Sequence changes in an antibody Fv modelled against ribonuclease VapC

The starting design was an antibody Fv placed against a largely helical face of ribonuclease VapC from Hyphomicrobiales. All structures and binding effects described here were computed, and none was measured.

Target sequence: MTVPRVYLDTNVFITAMEQTGARSDHAWWVLSSLEAGEFAGVTSELTLSEVLVKPLERGADAVVEAYQGMIAPSVGFDVLPVDRAVLVAAARLRAGRASLKLPDAIHVATAQLGGCGFFVSADERIAVPTGMARLPLSPFTVDDIVNPK

Starting Fv: VH: DVQLQESGPSLVKPSQTLSLTCSVTGDSKSGSARSWIRKFPGNRLEYMGYVFGAGRPYYNPSLKSRISITRDTSKNQYYLDLNSVTTEDTATYYCANFSLSYWGQGTLVTVSA VL: DIVLTQSPATLSVTPGNSVSLSCRASQSIRMRLHWYQQKSHESPRLLIKFGKVLESGIPSRFSGSGSGTDFTLSINSVETEDFGMYFCQQPTNGLSTFGGGTKLEIK

This is the structural model for those sequences.
């Protein structure tokens, strides 16, 4: 019984932790489904660096600690390093698309090298490689992962 | 400014179906009333289930044979049906958003002959 | 299933004193624990999310600590408005669970 491998972009965590309303509930549903083992989650060590900026600026130590706990490796959740292979892959992605910014390219490269079939992000503009499906934060995101069409 | 309000009968006889409605007002339709929780007379809380996505429900296994949670997106309403009730189902019933950060006022339902 | 065990069941305190309430999870839930307050005839109110993050509008006398399996809610200098029930909750897709609660009452 192989579960899908799903890459989670930085904004999934920020949306769950710091936003309210429908979008936050959609992000929280993705994270709760990961915790339930409906799919295997993958993100980057870059994600940690990106989520910490605003809470550090505000001196919000409790939020900093919460993110460090949320973005820690566990069974079914990989936090992958930004190594040389990822950086080379990110450069190749950017060479093929001048508008792709480096942080996004690192996320997509990490997802690609991490064997992810899905890339979940609130940013619908992110281009993903052939064979990977980009999914928004929506009322249907978890359904699309576990029952793909 | 999102408001959740539970409504329905306050008294239900054993073996009948308990039916409640959660009405949602304000700006956040999809993020508001998706969970049902009840509080028993001993102050014990029980998560009953939710409906999310395209109407995908999830039910507490202890209730799975008796519970139905549905929605009507055109009315922005969510429904709880609990079949074959007993006096043990006497509780205050709440609806809430998925993350349980915002709750309705609750409605007491007594199951009594 | 994850079981949350709260202790004590009842805690009597004189206003002005400080208290701590315990919640223990049957397995590690890392930081995914929330604290709720429920006063008589009111709905539950979210106090603290993710173990430590104070919800907007909640007085700073409330604080949370712990991670993994052992969590504590602390109230510094209890006020008369603080008496009532306190619940911990862990959110999961599939089954959200609550602790049995701690009743905070006047000594």
């Amino acid at each position: 019984m192989t579960v899908p491998r799903v890459y989670l972009d930085t904004n999934v965590f920020i949306t769950a932790m710091e936003q309210t309303g429908a979008r936050s509930d959609h992000a929280w549903w993705v994270l709760s489904s990961l915790e339930a083992g409906e799919f295997a989650g993958v993100t980057s060590e870059l994600t940690l660096s990106e989520v910490l900026v605003k809470p550090l600026e505000r001196g919000a130590d409790a939020v900093v600690e919460a993110y460090q706990g949320m973005i820690a490796p566990s069974v079914g959740f990989d936090v992958l390093p930004v190594d040389r292979a990822v950086l080379v892959a990110a450069a190749r992605l950017r060479a093929g698309r001048a508008s792709l910014k480096l942080p996004d390219a690192i996320h997509v490269a990490t997802a690609q090298l991490g064997g992810c079939g899905f890339f979940v992000s609130a940013d619908e503009r992110i281009a993903v490689p052939t064979g990977m499906a980009r999914l928004p934060l929506s009322p249907f995101t978890v359904d699309d992962i576990v029952n793909p069409k | 400014d999102v408001q959740l309000q539970e409504s329905g009968p306050s008294l239900v006889k054993p073996s009948q179906t308990l039916s409640l409605t959660c009405s949602v007002t304000g700006d956040s339709k999809s993020g508001s009333a998706r969970s049902w929780i009840r509080k028993f007379p001993g102050n014990r809380l029980e998560y009953m289930g939710y409906v999310f996505g395209a109407g995908r429900p999830y039910y507490n296994p202890s209730l799975k044979s008796r519970i139905s949670i549905t929605r009507d997106t055109s009315k922005n309403q969510y429904y709880l049906d609990l079949n074959s009730v007993t006096t043990e189902d006497t509780a205050t019933y709440y609806c809430a958003n998925f993350s349980l950060s915002y709750w309705g006022q609750g409605t007491l339902v007594t199951v009594s002959a | 299933d994850i079981v949350l065990t709260q202790s004590p069941a009842t805690l009597s305190v004189t206003p002005g004193n400080s208290v701590s309430l315990s919640c223990r999870a049957s397995q590690s839930i890392r930081m995914r624990l929330h604290w709720y307050q429920q006063k008589s005839h009111e709905s539950p109110r979210l106090l603290i999310k993710f173990g430590k993050v104070l919800e907007s509008g909640i007085p700073s006398r409330f604080s949370g600590s712990g991670s993994g399996t052992d969590f504590t809610l602390s109230i510094n200098s209890v006020e008369t408005e603080d008496f009532g029930m306190y619940f911990c909750q862990q959110p999961t897709n599939g089954l959200s669970t609550f602790g049995g609660g701690t009743k905070l009452e006047i000594k």

Residues are numbered sequentially along each chain, rather than by an antibody scheme. Binder residues carry the prefix VH or VL, and all others belong to the target.

The heavy chain sat over the target helix bearing D25, H26, W28 and W29. VH F52 (CDR-H2) and VH F98 (CDR-H3) lay against it, VH Y50 hydrogen-bonded to W29, VH S99 hydrogen-bonded to D25, and VH R56 formed a salt bridge with E38. On the light chain, VL F50 (CDR-L2) touched M17, W28, A66 and M70, while VL R32 and VL K52 paired with E35 and E65, respectively. Each mutant was made from, and compared with, the best design up to that point, called the parent.

1. The mutant carrying VH G53->A and VL N93->D ranked worse than the starting design. VH A53 lost the glycine's faint contacts around P139. VL D93, in CDR-L3, settled against A36 but brought a negative charge near E38, and the salt bridge from VH R56 to E38 disappeared. Repulsion may have contributed, although the two changes were not separated.

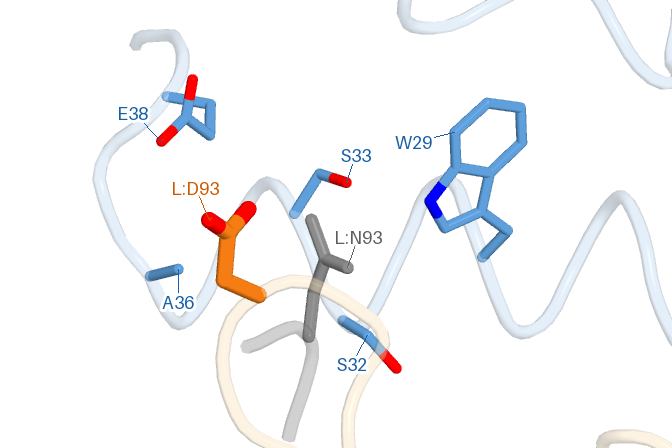
VL N93->D near target A36 and E38, with the old side chain in gray, the new one in orange and target residues in blue. Dashes in these pictures mark polar contacts in a single prediction; the text goes by what most predictions agree on, which may be fewer bonds.

2. VH R56->E was predicted to impair binding. The arginine in CDR-H2 had paired with E38, whereas the glutamate made no lasting contact with the target. The charge reversal probably cost a favorable attraction and offered nothing in exchange.

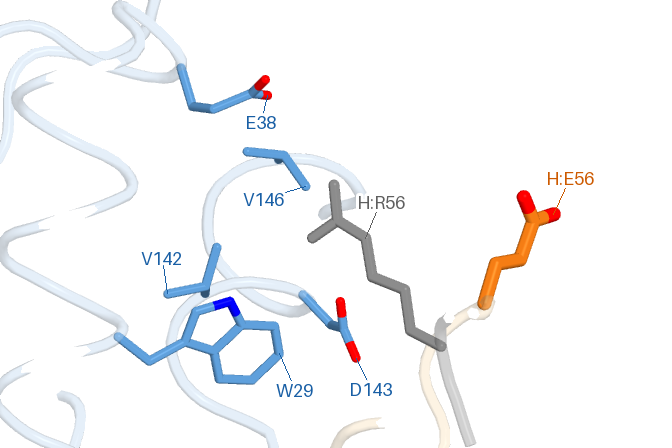
VH R56->E with target W29, E38 and D143.

3. Together, VL F50->D and VL P91->S were expected to reduce affinity sharply. The phenylalanine had covered the nonpolar patch of M17, W28, A66 and M70, but the Fv shifted and the aspartate only grazed N147. VL S91, like the proline, made marginal contact. A carboxylate is poorly suited to such a patch, which makes VL D50 the likelier cause.

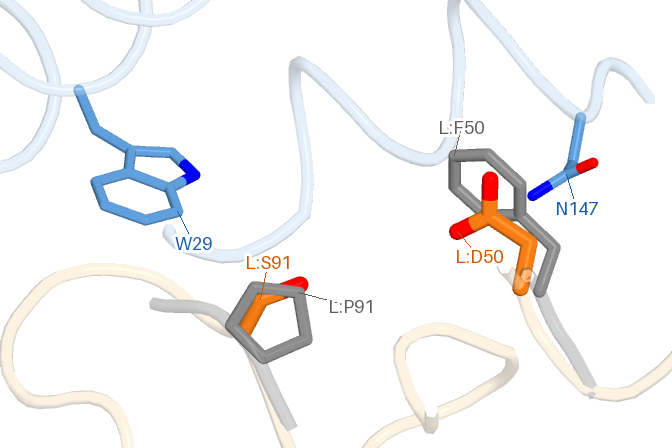
VL F50->D and VL P91->S with target W29 and N147, the old binder laid onto the new pose.

4. VH G31->D with VL R32->D was predicted to improve binding, and this mutant became the parent. VH D31, in CDR-H1, reached P139 where the glycine had made no stable contact. VL D32, in CDR-L1, replaced a salt bridge to E35 with a like charge, and the VH R56 bridge was also lost. Nearby, VL R30 gained a hydrogen bond to the M70 backbone, VL M31 met G69 and VL F50 met A16. These gains may have outweighed the poorer charge pairing, but neither change could be credited alone.

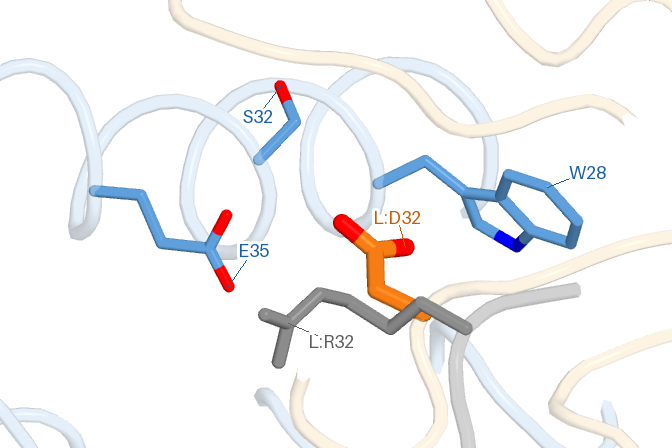
VL R32->D with target W28, S32 and E35.

5. Combining VH F52->W and VH S99->G was predicted to destabilize the complex. The tryptophan kept the contacts with H26, W29 and P139 and added D25. The glycine retained the backbone hydrogen bond to D25 but gave up the serine's side-chain bond to it and the contact with W28. The larger ring may have been unable to compensate for these losses.

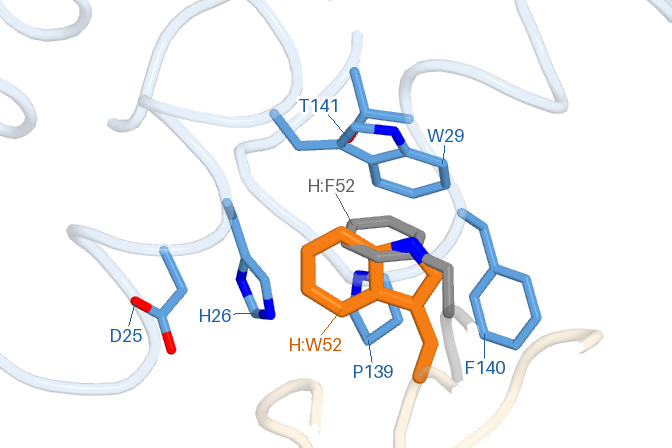
VH F52->W with target D25, H26, W29 and P139.

6. VL M31->V and VL K52->L left predicted binding essentially unchanged, and the parent was kept. The valine touched M70 as well as G69. The leucine, in CDR-L2, traded the salt bridge to E65 for nonpolar contact with E65 and A66. That ion pair therefore appeared dispensable, at least in this combination.

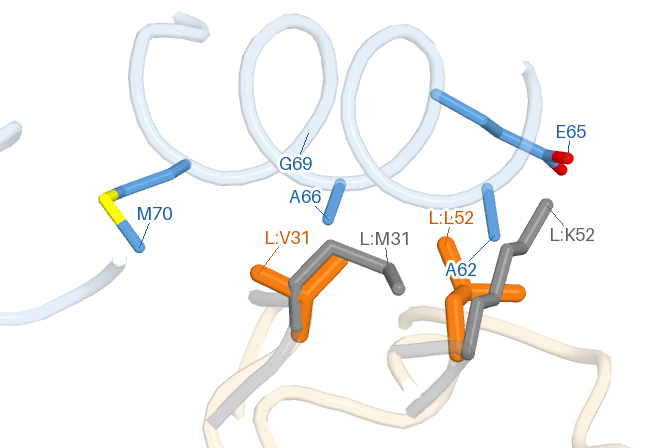
VL K52->L and VL M31->V with target E65, A66, G69 and M70.

7. The mutant with VH S32->F, VH A33->I and VL K52->L was expected to be a stronger binder and became the parent. The two small CDR-H1 residues had only brushed the target. Now VH F32 lay against A22 and D25, while VH I33 contacted H26 and W29 and made a backbone hydrogen bond to D25. VL L52 again rested on E65 and A66. Since it had also appeared in the neutral mutant 6, the closer fit of CDR-H1 to the helix was the more plausible source of the gain.

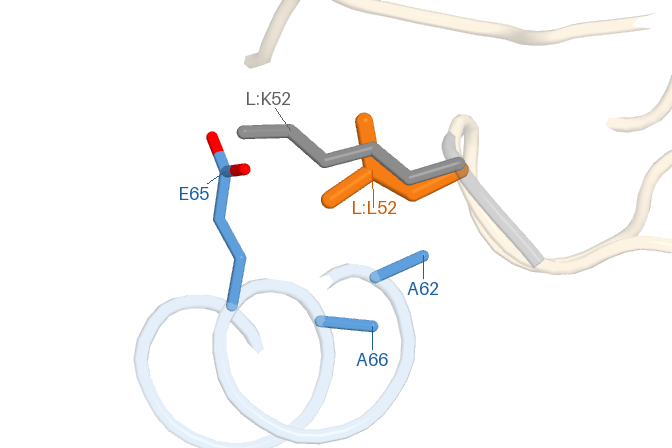
VL K52->L with target A62, E65 and A66.

8. VH F32->K, VL H34->L and VL N93->I together ranked far worse than the parent. The lysine kept A22 but lost D25, despite their opposite charges, and the neighboring VH I33 lost its backbone bond to D25. VL L34 touched W28 as the histidine had, and VL I93 moved from A36 to S32 and S33. A looser hold on D25 was one possible explanation, though any of the changes could have contributed.

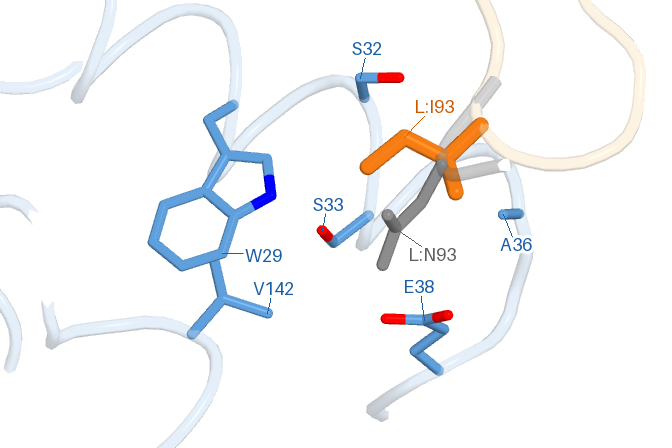
VL N93->I with target S32, S33 and A36.

9. A large loss of affinity was expected for VH D31->A, VH I33->A and VL N93->Q. Neither alanine held onto the target, so the contacts of VH I33 with D25, H26 and W29 vanished. The Fv adopted a different pose, with VL Q93 skimming G59, D61 and A62 instead of A36. This was consistent with CDR-H1 helping to set the orientation, without isolating its role.

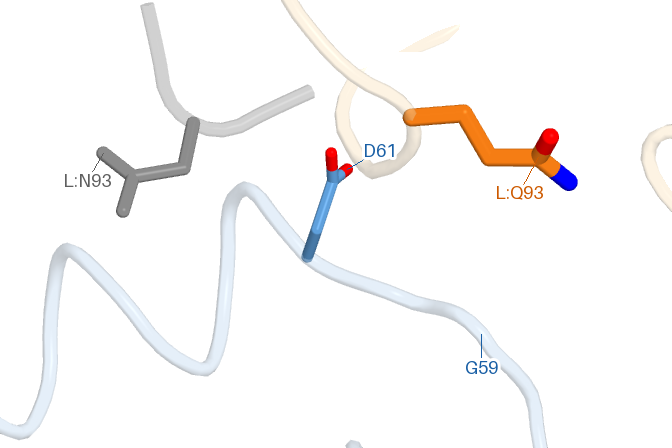
VL N93->Q with target G59 and D61, the old binder laid onto the new pose.

10. VL F50->Y with VL V53->G was predicted to impair binding severely. In the parent, VL F50 covered A16, M17, W28 and M70, and VL V53 touched M17 and V63. The mutant could not be placed reliably, so its contacts were unknown. A hydroxyl in a nonpolar site and the removal of the valine side chain were both conceivable causes.

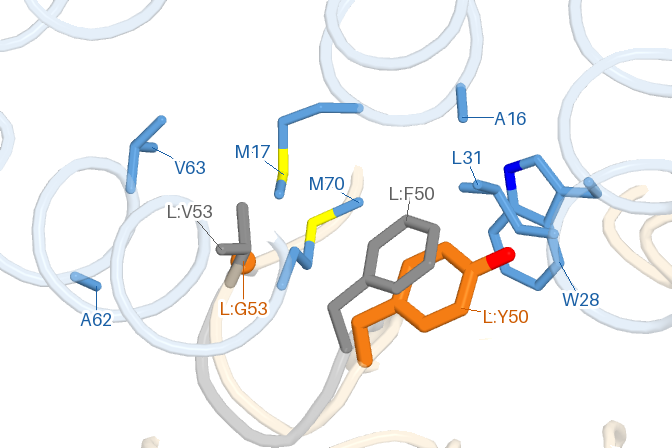
VL F50->Y and VL V53->G with target M17, W28, V63 and M70, the mutant laid onto the parent's pose.

11. The mutant bearing VH S30->E, VH F32->L and VH Y102->M ranked about level with the parent and was not carried forward. The leucine preserved the contacts with A22 and D25 and added G21. The glutamate leaned on A22, and the methionine lost the tyrosine's slight contact with G21. VH position 32 thus seemed to accept a large aliphatic side chain in place of a ring.

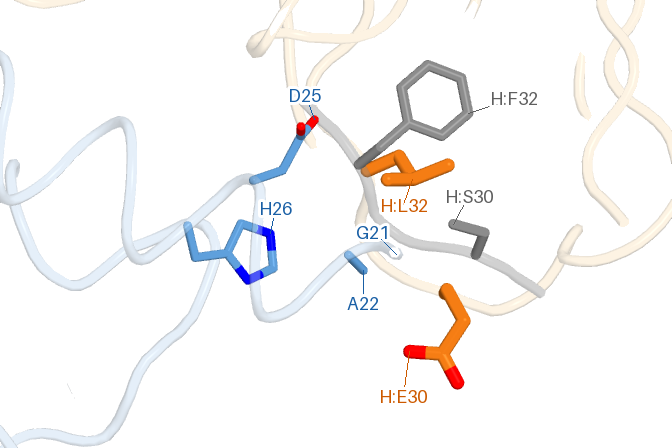
VH F32->L and VH S30->E with target G21, A22, D25 and H26.

12. VL I29->Q and VL N93->D were expected to yield a weaker binder. The glutamine, like the isoleucine, was only marginally in contact with E35. The aspartate drew back from A36, and VL P91 lost contact with S32. These small differences explained little, although VL D93 had now appeared in two unfavorable mutants.

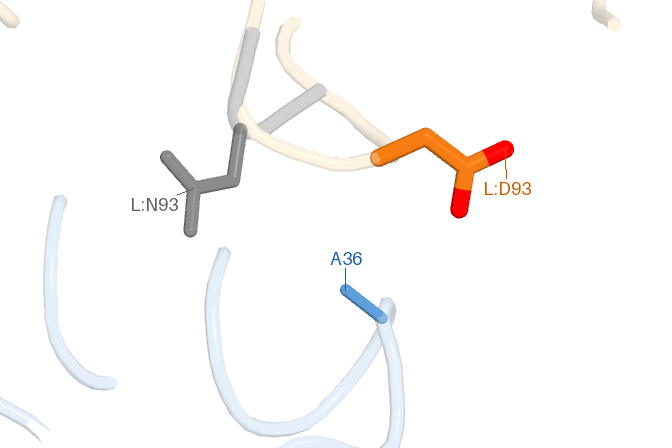
VL N93->D with target A36, the old binder laid onto the new pose.

13. VH D31->Y, VH F32->T and VH N97->I were predicted to destabilize the complex greatly. The pose shifted, with the tyrosine taking over the site at A22 and D25 and the threonine moving to P139. VH I97, in CDR-H3, could not reproduce the asparagine's side-chain hydrogen bond to D25, and the backbone bonds from VH I33 and VH F98 to D25 were lost as well. Disruption of this polar network probably outweighed the tyrosine's new contacts.

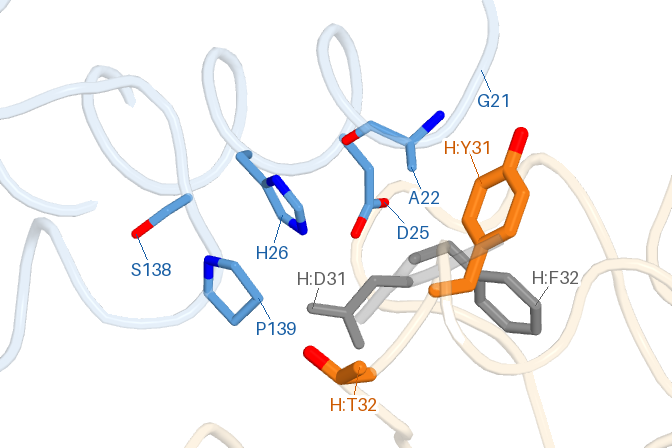
VH D31->Y and VH F32->T with target G21, A22, D25 and P139.

14. The single change VL R30->I was expected to reduce affinity. The arginine in CDR-L1 had formed a salt bridge with E35 and a hydrogen bond to the M70 backbone. The isoleucine instead nestled against L34, M70 and F77. At this position, the polar interactions appeared to be worth more than added hydrophobic contact.

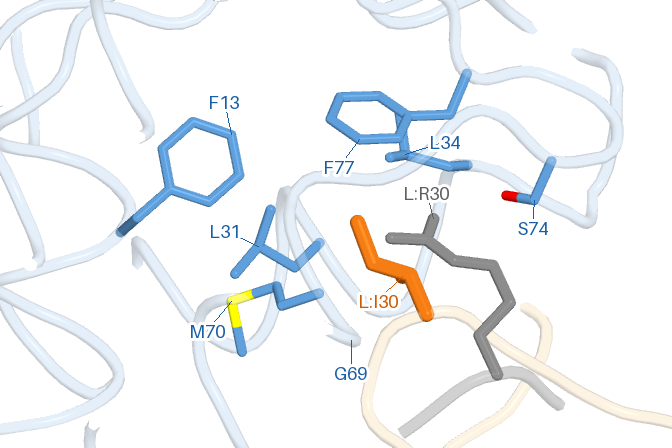
VL R30->I with target L34, M70 and F77.

15. VL D32->F was predicted to stabilize the complex, and the mutant became the parent. The aspartate had made only glancing contact with S32 and E35, whereas the ring lay against L31 and E35. VL R30 gained a hydrogen bond to the G69 backbone, and VL N93 gained one to S33. The benefit could have come from covering nonpolar surface, from removing an acid beside E35, or from both.

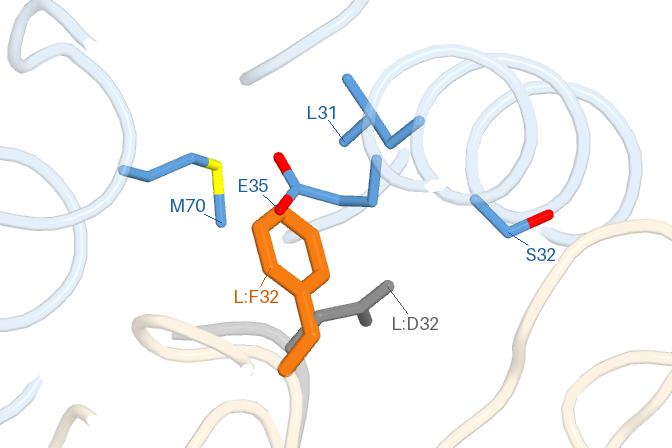
VL D32->F with target L31, S32, E35 and M70.

16. With VH Y50->F, VH F52->Y and VL V53->E, the design ranked far worse. VH F50 still touched W29 but lacked the hydroxyl for a hydrogen bond, and VH Y52 moved from P139 to W29 and D143. VL E53 lost V63 and set a charge against M17. In CDR-H1, VH F32 left A22 and D25, while VH D31 came close to the like-charged D25. The penalty could not be assigned to any one change.

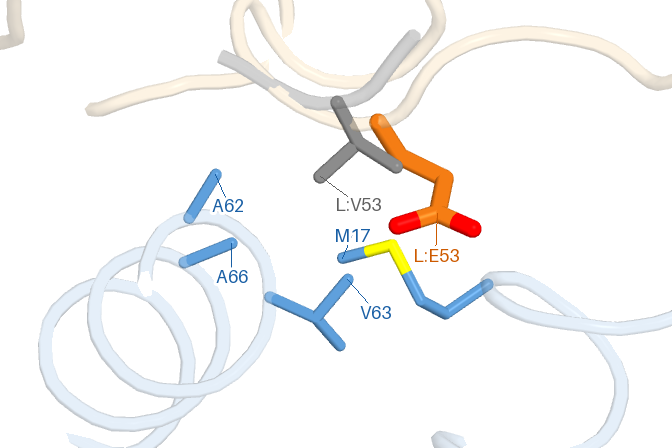
VL V53->E with target M17, A62, V63 and A66.

17. VL F32->A was predicted to impair binding, so the parent was retained. The alanine still touched E35 but no longer reached L31, and VL R30 lost its bond to the G69 backbone. Because alanine is also uncharged, the result suggested that the ring's bulk mattered in its own right.

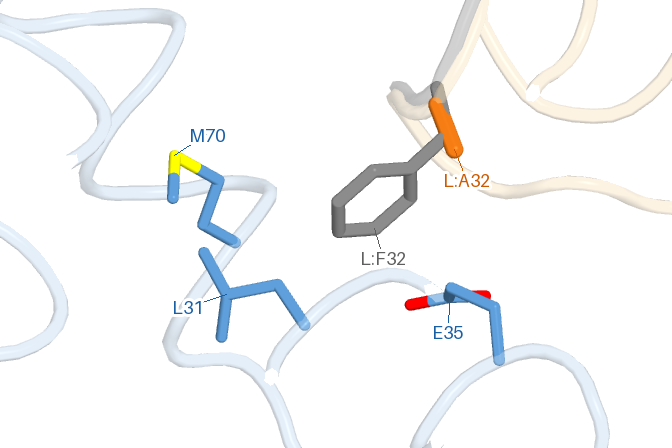
VL F32->A with target L31, E35 and M70.

Mutant 15 was the best design overall and ranked far better than the start, with a confidently predicted interface. Its net changes were VH G31->D, VH S32->F, VH A33->I, VL R32->F and VL K52->L.

Final Fv: VH: DVQLQESGPSLVKPSQTLSLTCSVTGDSKSDFIRSWIRKFPGNRLEYMGYVFGAGRPYYNPSLKSRISITRDTSKNQYYLDLNSVTTEDTATYYCANFSLSYWGQGTLVTVSA VL: DIVLTQSPATLSVTPGNSVSLSCRASQSIRMFLHWYQQKSHESPRLLIKFGLVLESGIPSRFSGSGSGTDFTLSINSVETEDFGMYFCQQPTNGLSTFGGGTKLEIK

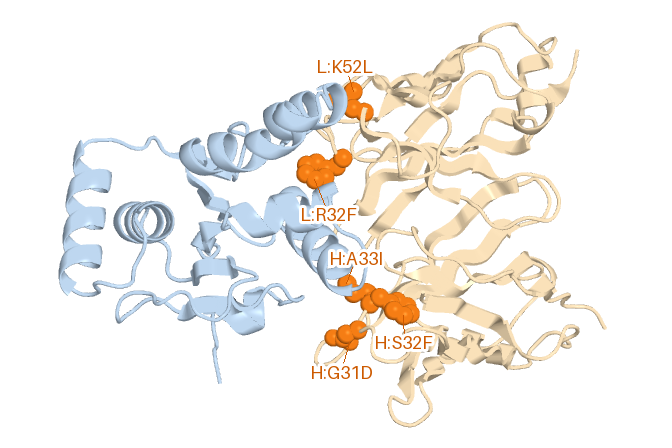
The final complex, with the target in pale blue, the Fv in pale orange and side chains that differ from the start as orange spheres.

Overall, the predictions favored a binder that surrounded target D25 with hydrogen bonds and covered the nonpolar surface beside it. The bonds came from the side chains of VH N97 and VH S99 and the backbones of VH I33, VH F98 and VH S99. Large hydrophobic residues suited VH positions 32 and 33, over A22, H26 and W29, while VH Y50 and VH F98 also engaged W29. On the light chain, the favored arrangement placed VL F50 and VL V53 on the patch around M17, W28, V63 and M70. Single changes gave the clearest support for a bulky nonpolar residue at VL position 32, against L31, and for arginine at VL position 30, beside E35.

The salt bridges from VL positions 32 and 52 were not needed in the best model. The predictions disfavored glutamate at VH position 56, isoleucine at VL position 30, and aspartate or alanine in place of VL F32. With less certainty, because the changes came in groups, they also argued against polar or charged groups on the M17 patch, replacing VL N93, shrinking VH I33 and removing hydrogen bonds to D25.